Mutating a nanobody against a Pseudokineococcus polyketide cyclase family protein

The target is a polyketide cyclase/dehydrase/lipid transport protein from Pseudokineococcus, possibly one domain of it.

Target sequence: MRVVVEVVARRPAPVVWRHLTDWPWQSASIPLTRVLSTGPASFVGRTAVLGVGFDDPMDVVRRQDPTAGAPADGAREGVAVLAKRGSVVRGSAAVRVVPLTPGSCLVVWGEDVDVLPRRLPRALARPLDRLLAVPAWWGLRGVVVDMVRRVEAERPEPLEA

Starting nanobody, numbered sequentially rather than by an antibody scheme: QVQLQESGGGLVQAGGSLRLSCAASGSGFDFVAYGWYRQAPGKQREFVAISLTLGTDYAGSVKGRFTISRDNAKNTVYLQMNSLEPEDTAVYYCNVFTYYNQYWGQGTQVTVSA

Predicted complex (target, then binder):
């Protein structure tokens, strides 16, 4: 199952990047989930529903920080590629922060994952992935929009009209 | 490899309109967003507009005058430019976003005469 969302943030790419890649900071935007650091390039999303939960352990397998400012051909985007190694969710994720203007950027967040990869026959997995992709897209979008709004809600330097 | 083909540029009088098109080709790619940038002579390339799966965004200088739209079946983005001003004179570049990358067109010249 692959789901990709894209959201414009009204803050510079390095500012957005710093928050998004402070992995435990994400916890406040992900329902029923705490994100905990487990090492310098690893973390786990711990989700519990009605006392039943699972872990989504992730490793940062590639990281490139963005540069400040200028148009996309002159400013470097931030990229983090994550390997998901859990028994419930397995695959990869990519978080990109692409400068648009000096004060705005595009967040591109993608998940390419199998849910319950050990328990589903392949013949059932494909139809299930198609049925789940729409609600997963809306859920992921809601999380990313909330993260962006939290960054934008932090007090910036004063704007001069 | 992704190929971008821009068209629709040209010369127009101030107050006129143009419609730019950019077709993206490349088998096996899912395009998630489409954008337009422009570069006037002696200036840096600047953001104009972006089309997302839900919603659009515009630079302040073109808001209300330019409209971005897309046809996902044709992998094509459009920029409808109305009420053109001489300050809109630039080379207009489309770009497209995939899951991991972005790609740029070669540009199309738009010239707005007074």
């Amino acid at each position: 199952m692959r789901v990709v969302v894209e959201v414009v943030a009204r803050r510079p790419a390095p500012v957005v990047w710093r928050h998004l890649t402070d992995w435990p900071w994400q916890s406040a935007s992900i329902p029923l989930t705490r994100v905990l650091s487990t090492g310098p390039a690893s973390f786990v999303g711990r989700t519990a529903v009605l006392g039943v939960g699972f872990d989504d352990p992730m490793d940062v397998v590639r990281r490139q920080d963005p540069t400040a400012g200028a148009p996309a051909d002159g400013a470097r985007e931030g990229v983090a590629v994550l390997a998901k190694r859990g028994s419930v969710v397995r695959g990869s994720a990519a978080v990109r922060v692409v400068p648009l203007t000096p004060g705005s950027c595009l967040v591109v967040w993608g998940e390419d994952v199998d849910v319950l990869p050990r328990r589903l026959p392949r013949a059932l997995a494909r139809p299930l992935d198609r049925l789940l992709a729409v609600p997963a897209w809306w859920g992921l979008r809601g999380v990313v929009v909330d993260m962006v709004r939290r960054v934008e809600a932090e007090r910036p330097e004063p704007l001069e009209a | 490899q992704v190929q971008l083909q821009e068209s629709g540029g040209g010369l127009v009088q101030a107050g006129g309109s143009l419609r730019l098109s950019c077709a993206a080709s490349g088998s096996g790619f899912d395009f998630v967003a489409y954008g337009w940038y422009r570069q006037a002579p002696g200036k840096q390339r600047e953001f104009v507009a972006i089309s997302l799966t839900l919603g659009t965004d515009y630079a302040g200088s073109v808001k209300g005058r330019f409209t971005i739209s897309r046809d996902n079946a044709k992998n094509t983005v459009y920029l409808q430019m109305n009420s053109l001003e001489p300050e809109d004179t630039a080379v207009y570049y489309c770009n497209v976003f995939t899951y991991y990358n972005q790609y740029w067109g070669q540009g199309t010249q738009v010239t707005v005469s007074a």

All structures and effects on binding here are a model's predictions, and none was measured.

The first trial changed the nanobody's Ala33 to Leu and Leu52 to Asn, and was classified as strongly affinity-reducing in the prediction. Ala33, in CDR1, had grazed the target's Glu6, while Leu52, in CDR2, had rested against that same residue. The mutant could not be placed reliably on the target. Crowding at 33 or the loss of a hydrophobic side chain at 52 could have been responsible. The starting design remained the baseline.

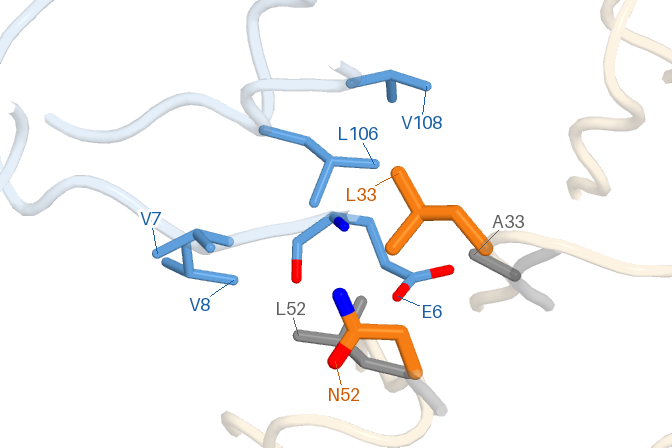
Ala33 to Leu and Leu52 to Asn, overlaid on the earlier pose near target Glu6, Val8 and Leu106, with old side chains gray, new ones orange and target residues blue. Each close-up shows one of several predicted models, with close polar atoms joined by dashes; a bond that most other predictions lack is treated as absent in the text.

Given Ile50 to Val, Phe97 to Trp and Tyr99 to His, the model expected greatly diminished binding. Ile50 and Phe97 had both leaned on the target's Leu106, with Phe97 also covering its Val98. Tyr99, in CDR3, had lain against target Val4, Ala94 and Gly110, hydrogen bonding to the backbone of the last two and through its own backbone to target Arg96. No dependable complex emerged, perhaps because resizing three interface side chains at once spoiled the fit. None of the mutations was kept.

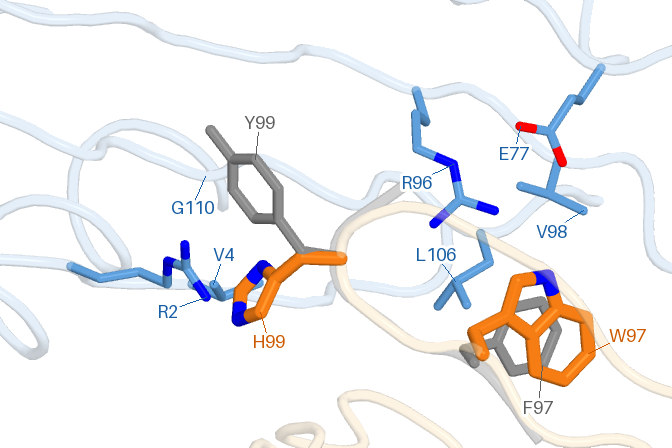
Tyr99 to His and Phe97 to Trp, overlaid on the earlier pose near target Val4, Arg96, Val98 and Leu106.

Next came Asp30 to Pro, Tyr99 to Gln and Tyr100 to Ser, a probable improvement in binding. Position 30 gave up a faint contact with the target's Arg2. Gln99 retained target Val4 and the backbone hydrogen bond to Arg96, but lost the tyrosine's contacts with Ala94 and Gly110. Ser100 also left Ala94 and only skimmed target Glu77 and Arg96. Elsewhere, the nanobody's Leu52 picked up target Val8. These mostly thinner contacts did not explain the gain, though proline may have helped by stiffening CDR1. This triple mutant became the baseline.

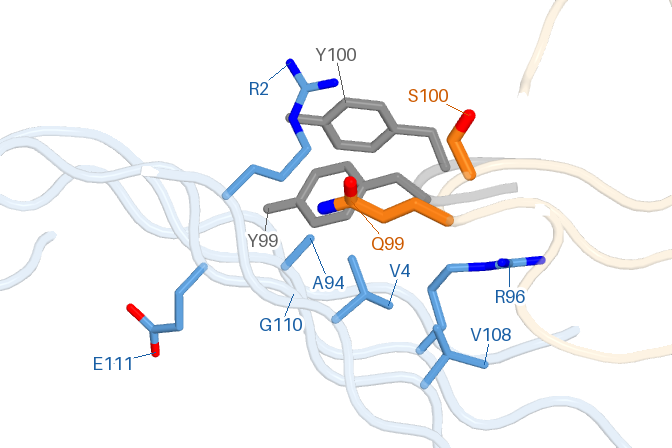
Tyr99 to Gln and Tyr100 to Ser, with target Val4, Ala94, Arg96 and Gly110.

With Thr53 to Asn and Asp57 to Trp, both in CDR2, predicted binding weakened. Thr53 had made a backbone hydrogen bond and a second hydrogen bond to the target's Glu6 while nestling against its Trp137. Asn53 still touched Glu6 and kept the backbone bond, but lost the other bond and Trp137. Trp57 traded a salt bridge with target Arg10 for packing against Val8, Arg10 and Ser104 of the target. The extra bulk apparently did not repay the lost interactions, and the baseline stood.

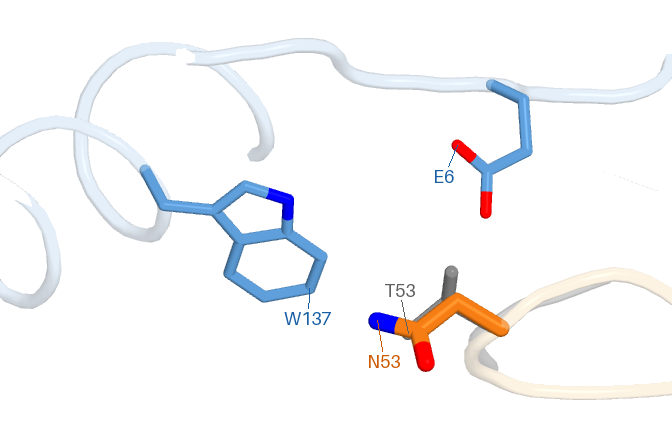
Thr53 to Asn, with target Glu6 and Trp137.

The combination of Thr53 to Ile, Ser100 to Asp and Gln102 to Val fell in the strongly affinity-reducing class, as computed. The model found no convincing way to dock it. Isoleucine is branched like threonine but has no hydroxyl to offer the target's Glu6. Asp100 put a negative charge where serine had been close to target Glu77, and Val102 replaced a glutamine in light contact with target Arg96 and Val98. Either of the first two was a plausible culprit, and all three were dropped.

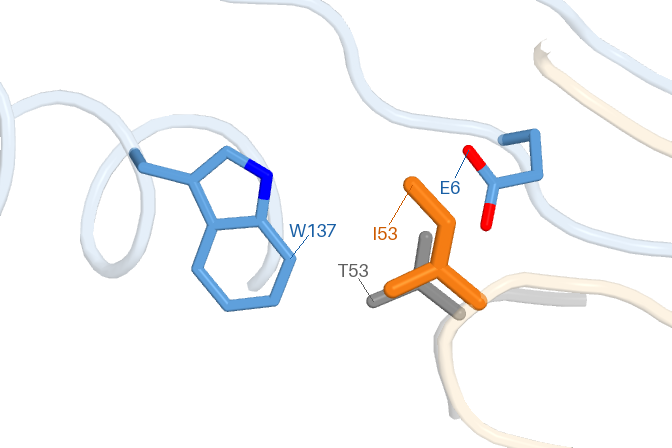
Thr53 to Ile, with target Glu6 and Trp137.

For Val32 to Met, Leu52 to Ile and Ser100 to Pro, the model expected much poorer binding. Val32 had sat against the target's Val4, and Leu52 against Glu6 and Val8 on the same strand. The mutant's position was too uncertain to read new contacts from. A longer or differently branched side chain might have fitted that strand badly, and proline might have bent CDR3 next to its backbone bonds with target Arg96. The baseline was unchanged.

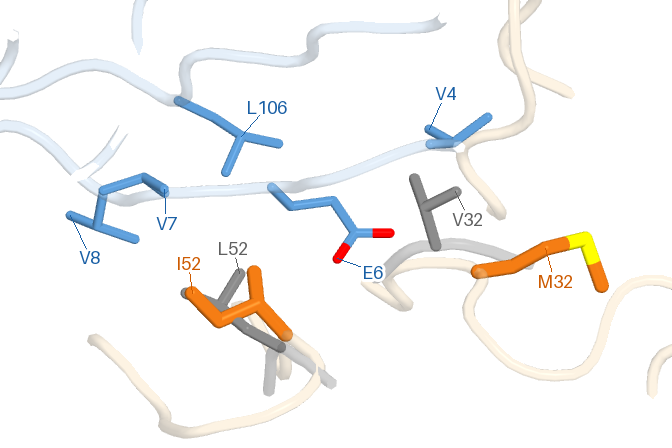
Leu52 to Ile and Val32 to Met, with target Val4, Glu6 and Val8.

Phe97 to Met with Asn101 to Arg was a probable impairment against this target. Met97 still reached the target's Val98 and Leu106, and Arg101 brushed its Arg96 as the asparagine had, now bringing like charges together. The losses appeared nearby: the nanobody's Ile50 came away from target Leu100 and Leu106, and framework Tyr37 lost its hydrogen bond to the backbone of that Leu100. Although Leu52 gained target Leu106, this suggested that the rigid phenyl ring had helped organize the hydrophobic patch. Charge repulsion could also have contributed, and neither mutation was retained.

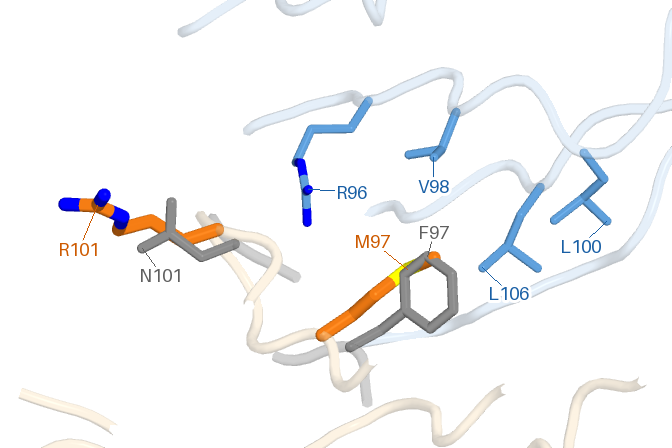
Phe97 to Met and Asn101 to Arg, with target Arg96, Val98, Leu100 and Leu106.

With Leu54 to Ile and Thr98 to Ser, modelled binding weakened sharply. Leu54 had been tucked against Trp137, Trp138 and Arg141 in a target helix, and Thr98 had formed a backbone hydrogen bond to target Arg96. Both swaps were conservative, yet no trustworthy complex resulted. Serine can make the same backbone bond, so the old contacts offered no clear explanation. The pair was set aside.

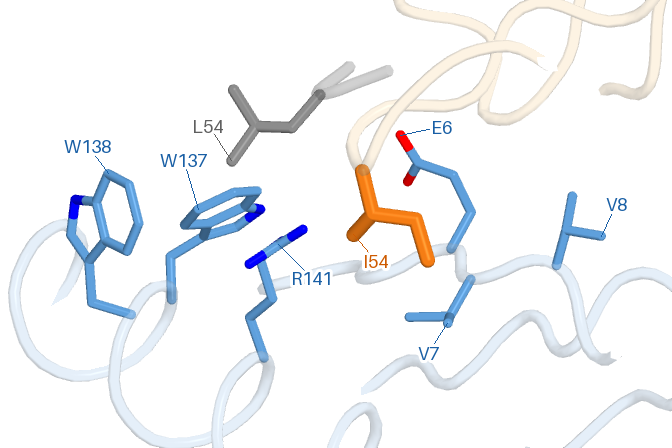
Leu54 to Ile, overlaid on the earlier pose near target Trp137, Trp138 and Arg141.

Changing Pro30 to Gly and Ser100 to Tyr was classified by the model as affinity-reducing. Neither residue at 30 had a consistent contact with the target. Tyr100 recovered its packing against target Ala94, and the nanobody's Gln99 gained target Gly110, so the contacts did not account for the decline. Replacing the most constrained residue with the most flexible might have loosened CDR1. The baseline kept Pro30 and Ser100.

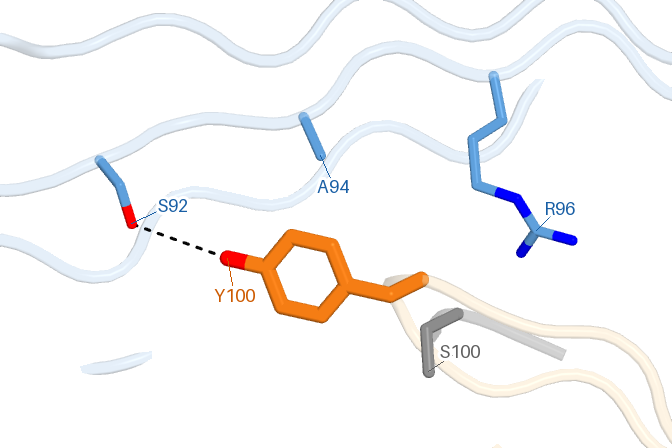
Ser100 to Tyr, with target Ser92, Ala94 and Arg96.

Given Val32 to Asn, Gln99 to Tyr and Gln102 to Trp, expected binding was far lower, and the model could not settle on a binding mode. Val32 and Gln99 had both touched the target's Val4, while Gln102 lay loosely by its Arg96 and Val98. Tyrosine at 99 had been accommodated in the starting design, so suspicion fell more on a polar asparagine facing Val4 or the bulky tryptophan at 102. These mutations were discarded.

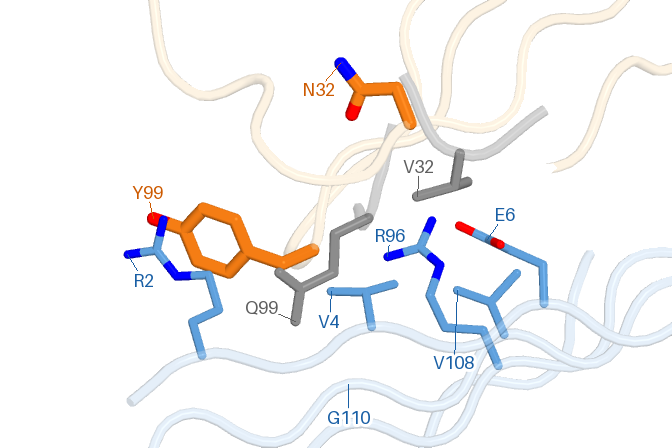
Gln99 to Tyr and Val32 to Asn, with target Val4, Glu6, Arg96 and Gly110.

Leu52 to Phe together with Thr98 to Ser amounted to a probable severe impairment, with no credible docked structure. A phenyl ring may have been too large for the place Leu52 occupied over target Glu6 and Val8. Ser98 had also now appeared in two heavy predicted losses. Threonine favors an extended backbone more than serine does, which could matter for the bond to target Arg96, but that mutation was never tried alone. The baseline stayed.

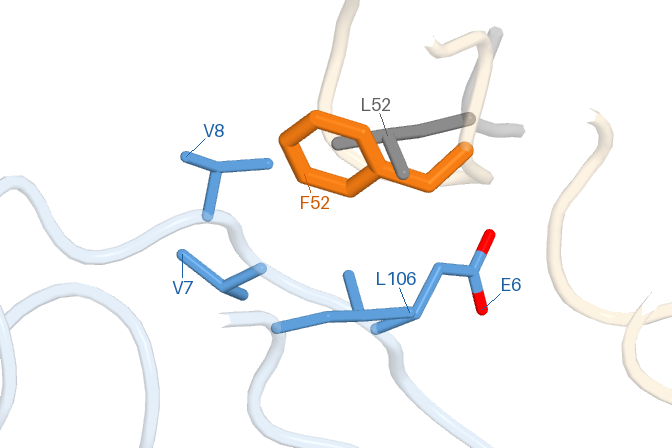
Leu52 to Phe, overlaid on the earlier pose near target Glu6, Val8 and Leu106.

With Ala33 to Phe and Ser100 to Gln, predicted binding fell steeply. Ala33 had just reached the target's Leu106, and Ser100 had been in marginal contact with its Glu77 and Arg96. The mutant had no well-defined position. Since position 100 had already accommodated a tyrosine, crowding at 33 seemed the likelier cause, consistent with the earlier Leu33 variant. Neither change was carried forward.

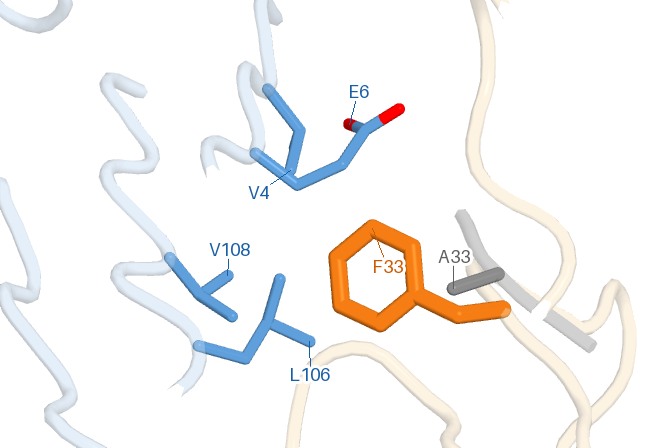
Ala33 to Phe, with target Val4, Glu6, Leu106 and Val108.

The CDR3 mutant combining Phe97 to Gly, Thr98 to Ile and Gln99 to Ile was predicted to be strongly affinity-reducing. Glycine removed the ring that had covered target Val98 and Leu106, while the isoleucines replaced two residues whose backbones bonded to target Arg96. No reliable complex was left to inspect. A hole in the hydrophobic patch was an obvious possible cause, though the three effects could not be separated. The baseline held.

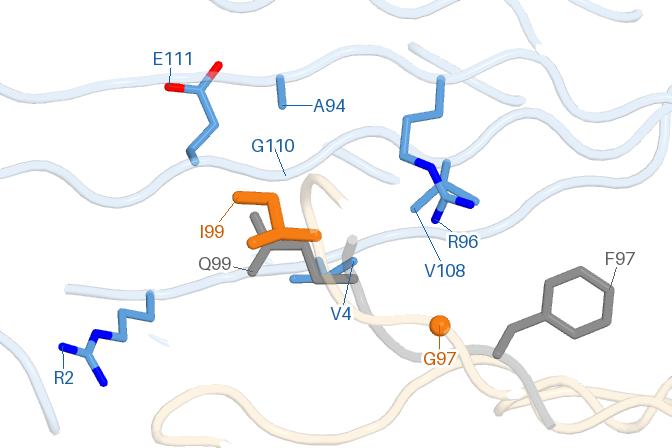
Gln99 to Ile and Phe97 to Gly, with target Val4, Ala94, Arg96 and Gly110.

Given Phe29 to Glu and Leu54 to Ile, the model expected improved binding. Ile54 met the same target residues as leucine had, Trp137, Trp138 and Arg141, and the nanobody's Gln99 added target Gly110. Neither Phe29 nor Glu29, in CDR1, held a lasting contact, so the source of the gain was unclear. Isoleucine was evidently acceptable at 54, which pointed further toward Ser98 as the problem in their earlier pairing. Both mutations entered the baseline.

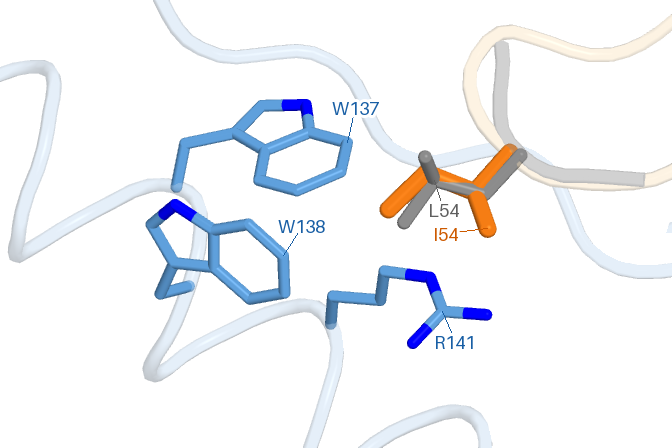
Leu54 to Ile, with target Trp137, Trp138 and Arg141.

Gln99 to Met, Ser100 to Tyr and Asn101 to Ser made for a probable improvement on the target. Met99 kept Val4, Gly110 and the backbone bond to Arg96, and extended to the target's Arg2, Ala93 and Glu111, as might suit a flexible, nonpolar chain lying across strands. Tyr100 exchanged a slight touch of target Arg96 for packing against Ala94 and a hydrogen bond to Ser92. Ser101 turned a glancing contact with Arg96 into a backbone hydrogen bond. The nanobody's Gln102 also gained a hydrogen bond to target Glu77 and Val32 reached target Glu6, while Ile50 lost target Leu100 and Leu52 lost target Val8. The fuller CDR3 interface probably outweighed those losses, and all three mutations were kept.

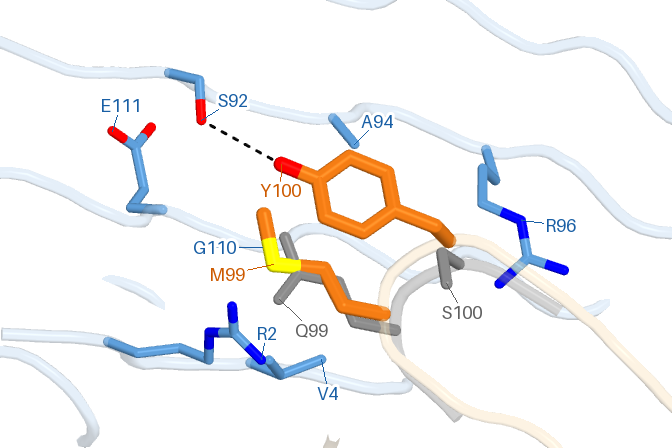
Gln99 to Met and Ser100 to Tyr, with target Arg2, Val4, Ser92, Ala94 and Glu111.

That design was the best overall, with a confidently modelled interface and far better predicted binding than the start. It carried Phe29 to Glu, Asp30 to Pro, Leu54 to Ile, Tyr99 to Met and Asn101 to Ser, with Tyr100 restored. In its final model, Glu29 formed a salt bridge with the target's Arg2.

Final nanobody: QVQLQESGGGLVQAGGSLRLSCAASGSGEPFVAYGWYRQAPGKQREFVAISLTIGTDYAGSVKGRFTISRDNAKNTVYLQMNSLEPEDTAVYYCNVFTMYSQYWGQGTQVTVSA

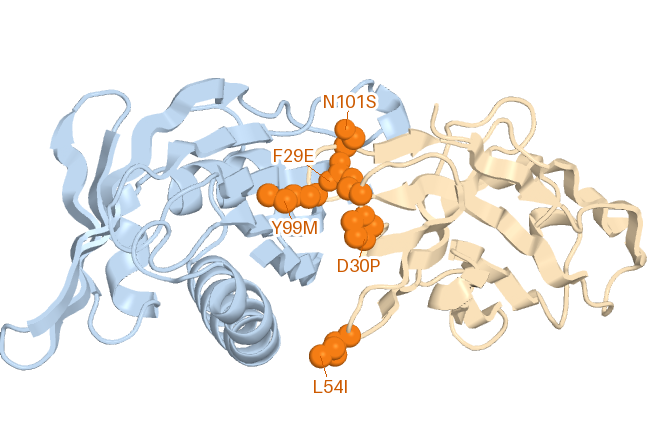
The whole final complex, with the target pale blue, the nanobody pale orange and side chains that differ from the start as orange spheres.

The predictions favored a binder that covers the target's strands with well-fitted hydrophobic side chains: Phe97 and Ile50 at target Leu106, Val32 and Met99 at target Val4, and Leu52 along target Glu6 and Val7. Framework Tyr37 and Phe47 added contacts around target Pro71 and Leu100. In CDR3, the favored arrangement had Thr98, Met99 and Ser101 making backbone hydrogen bonds to target Arg96, with Tyr100 and Gln102 bonding to target Ser92 and Glu77. It also had a small hydroxyl residue at 53 for target Glu6, a branched aliphatic residue at 54 for the Trp137 and Trp138 pair, and acidic residues at 57 and 29 for target Arg10 and Arg2. Proline at 30 accompanied the predicted gains without a contact of its own.

The predictions argued against enlarging Ala33, replacing Val32, Leu52, Thr53, Phe97 or Thr98, giving up the charge at 57, and placing arginine at 101 beside the target's Arg96. Every trial combined mutations, so these preferences remain inferences about individual positions.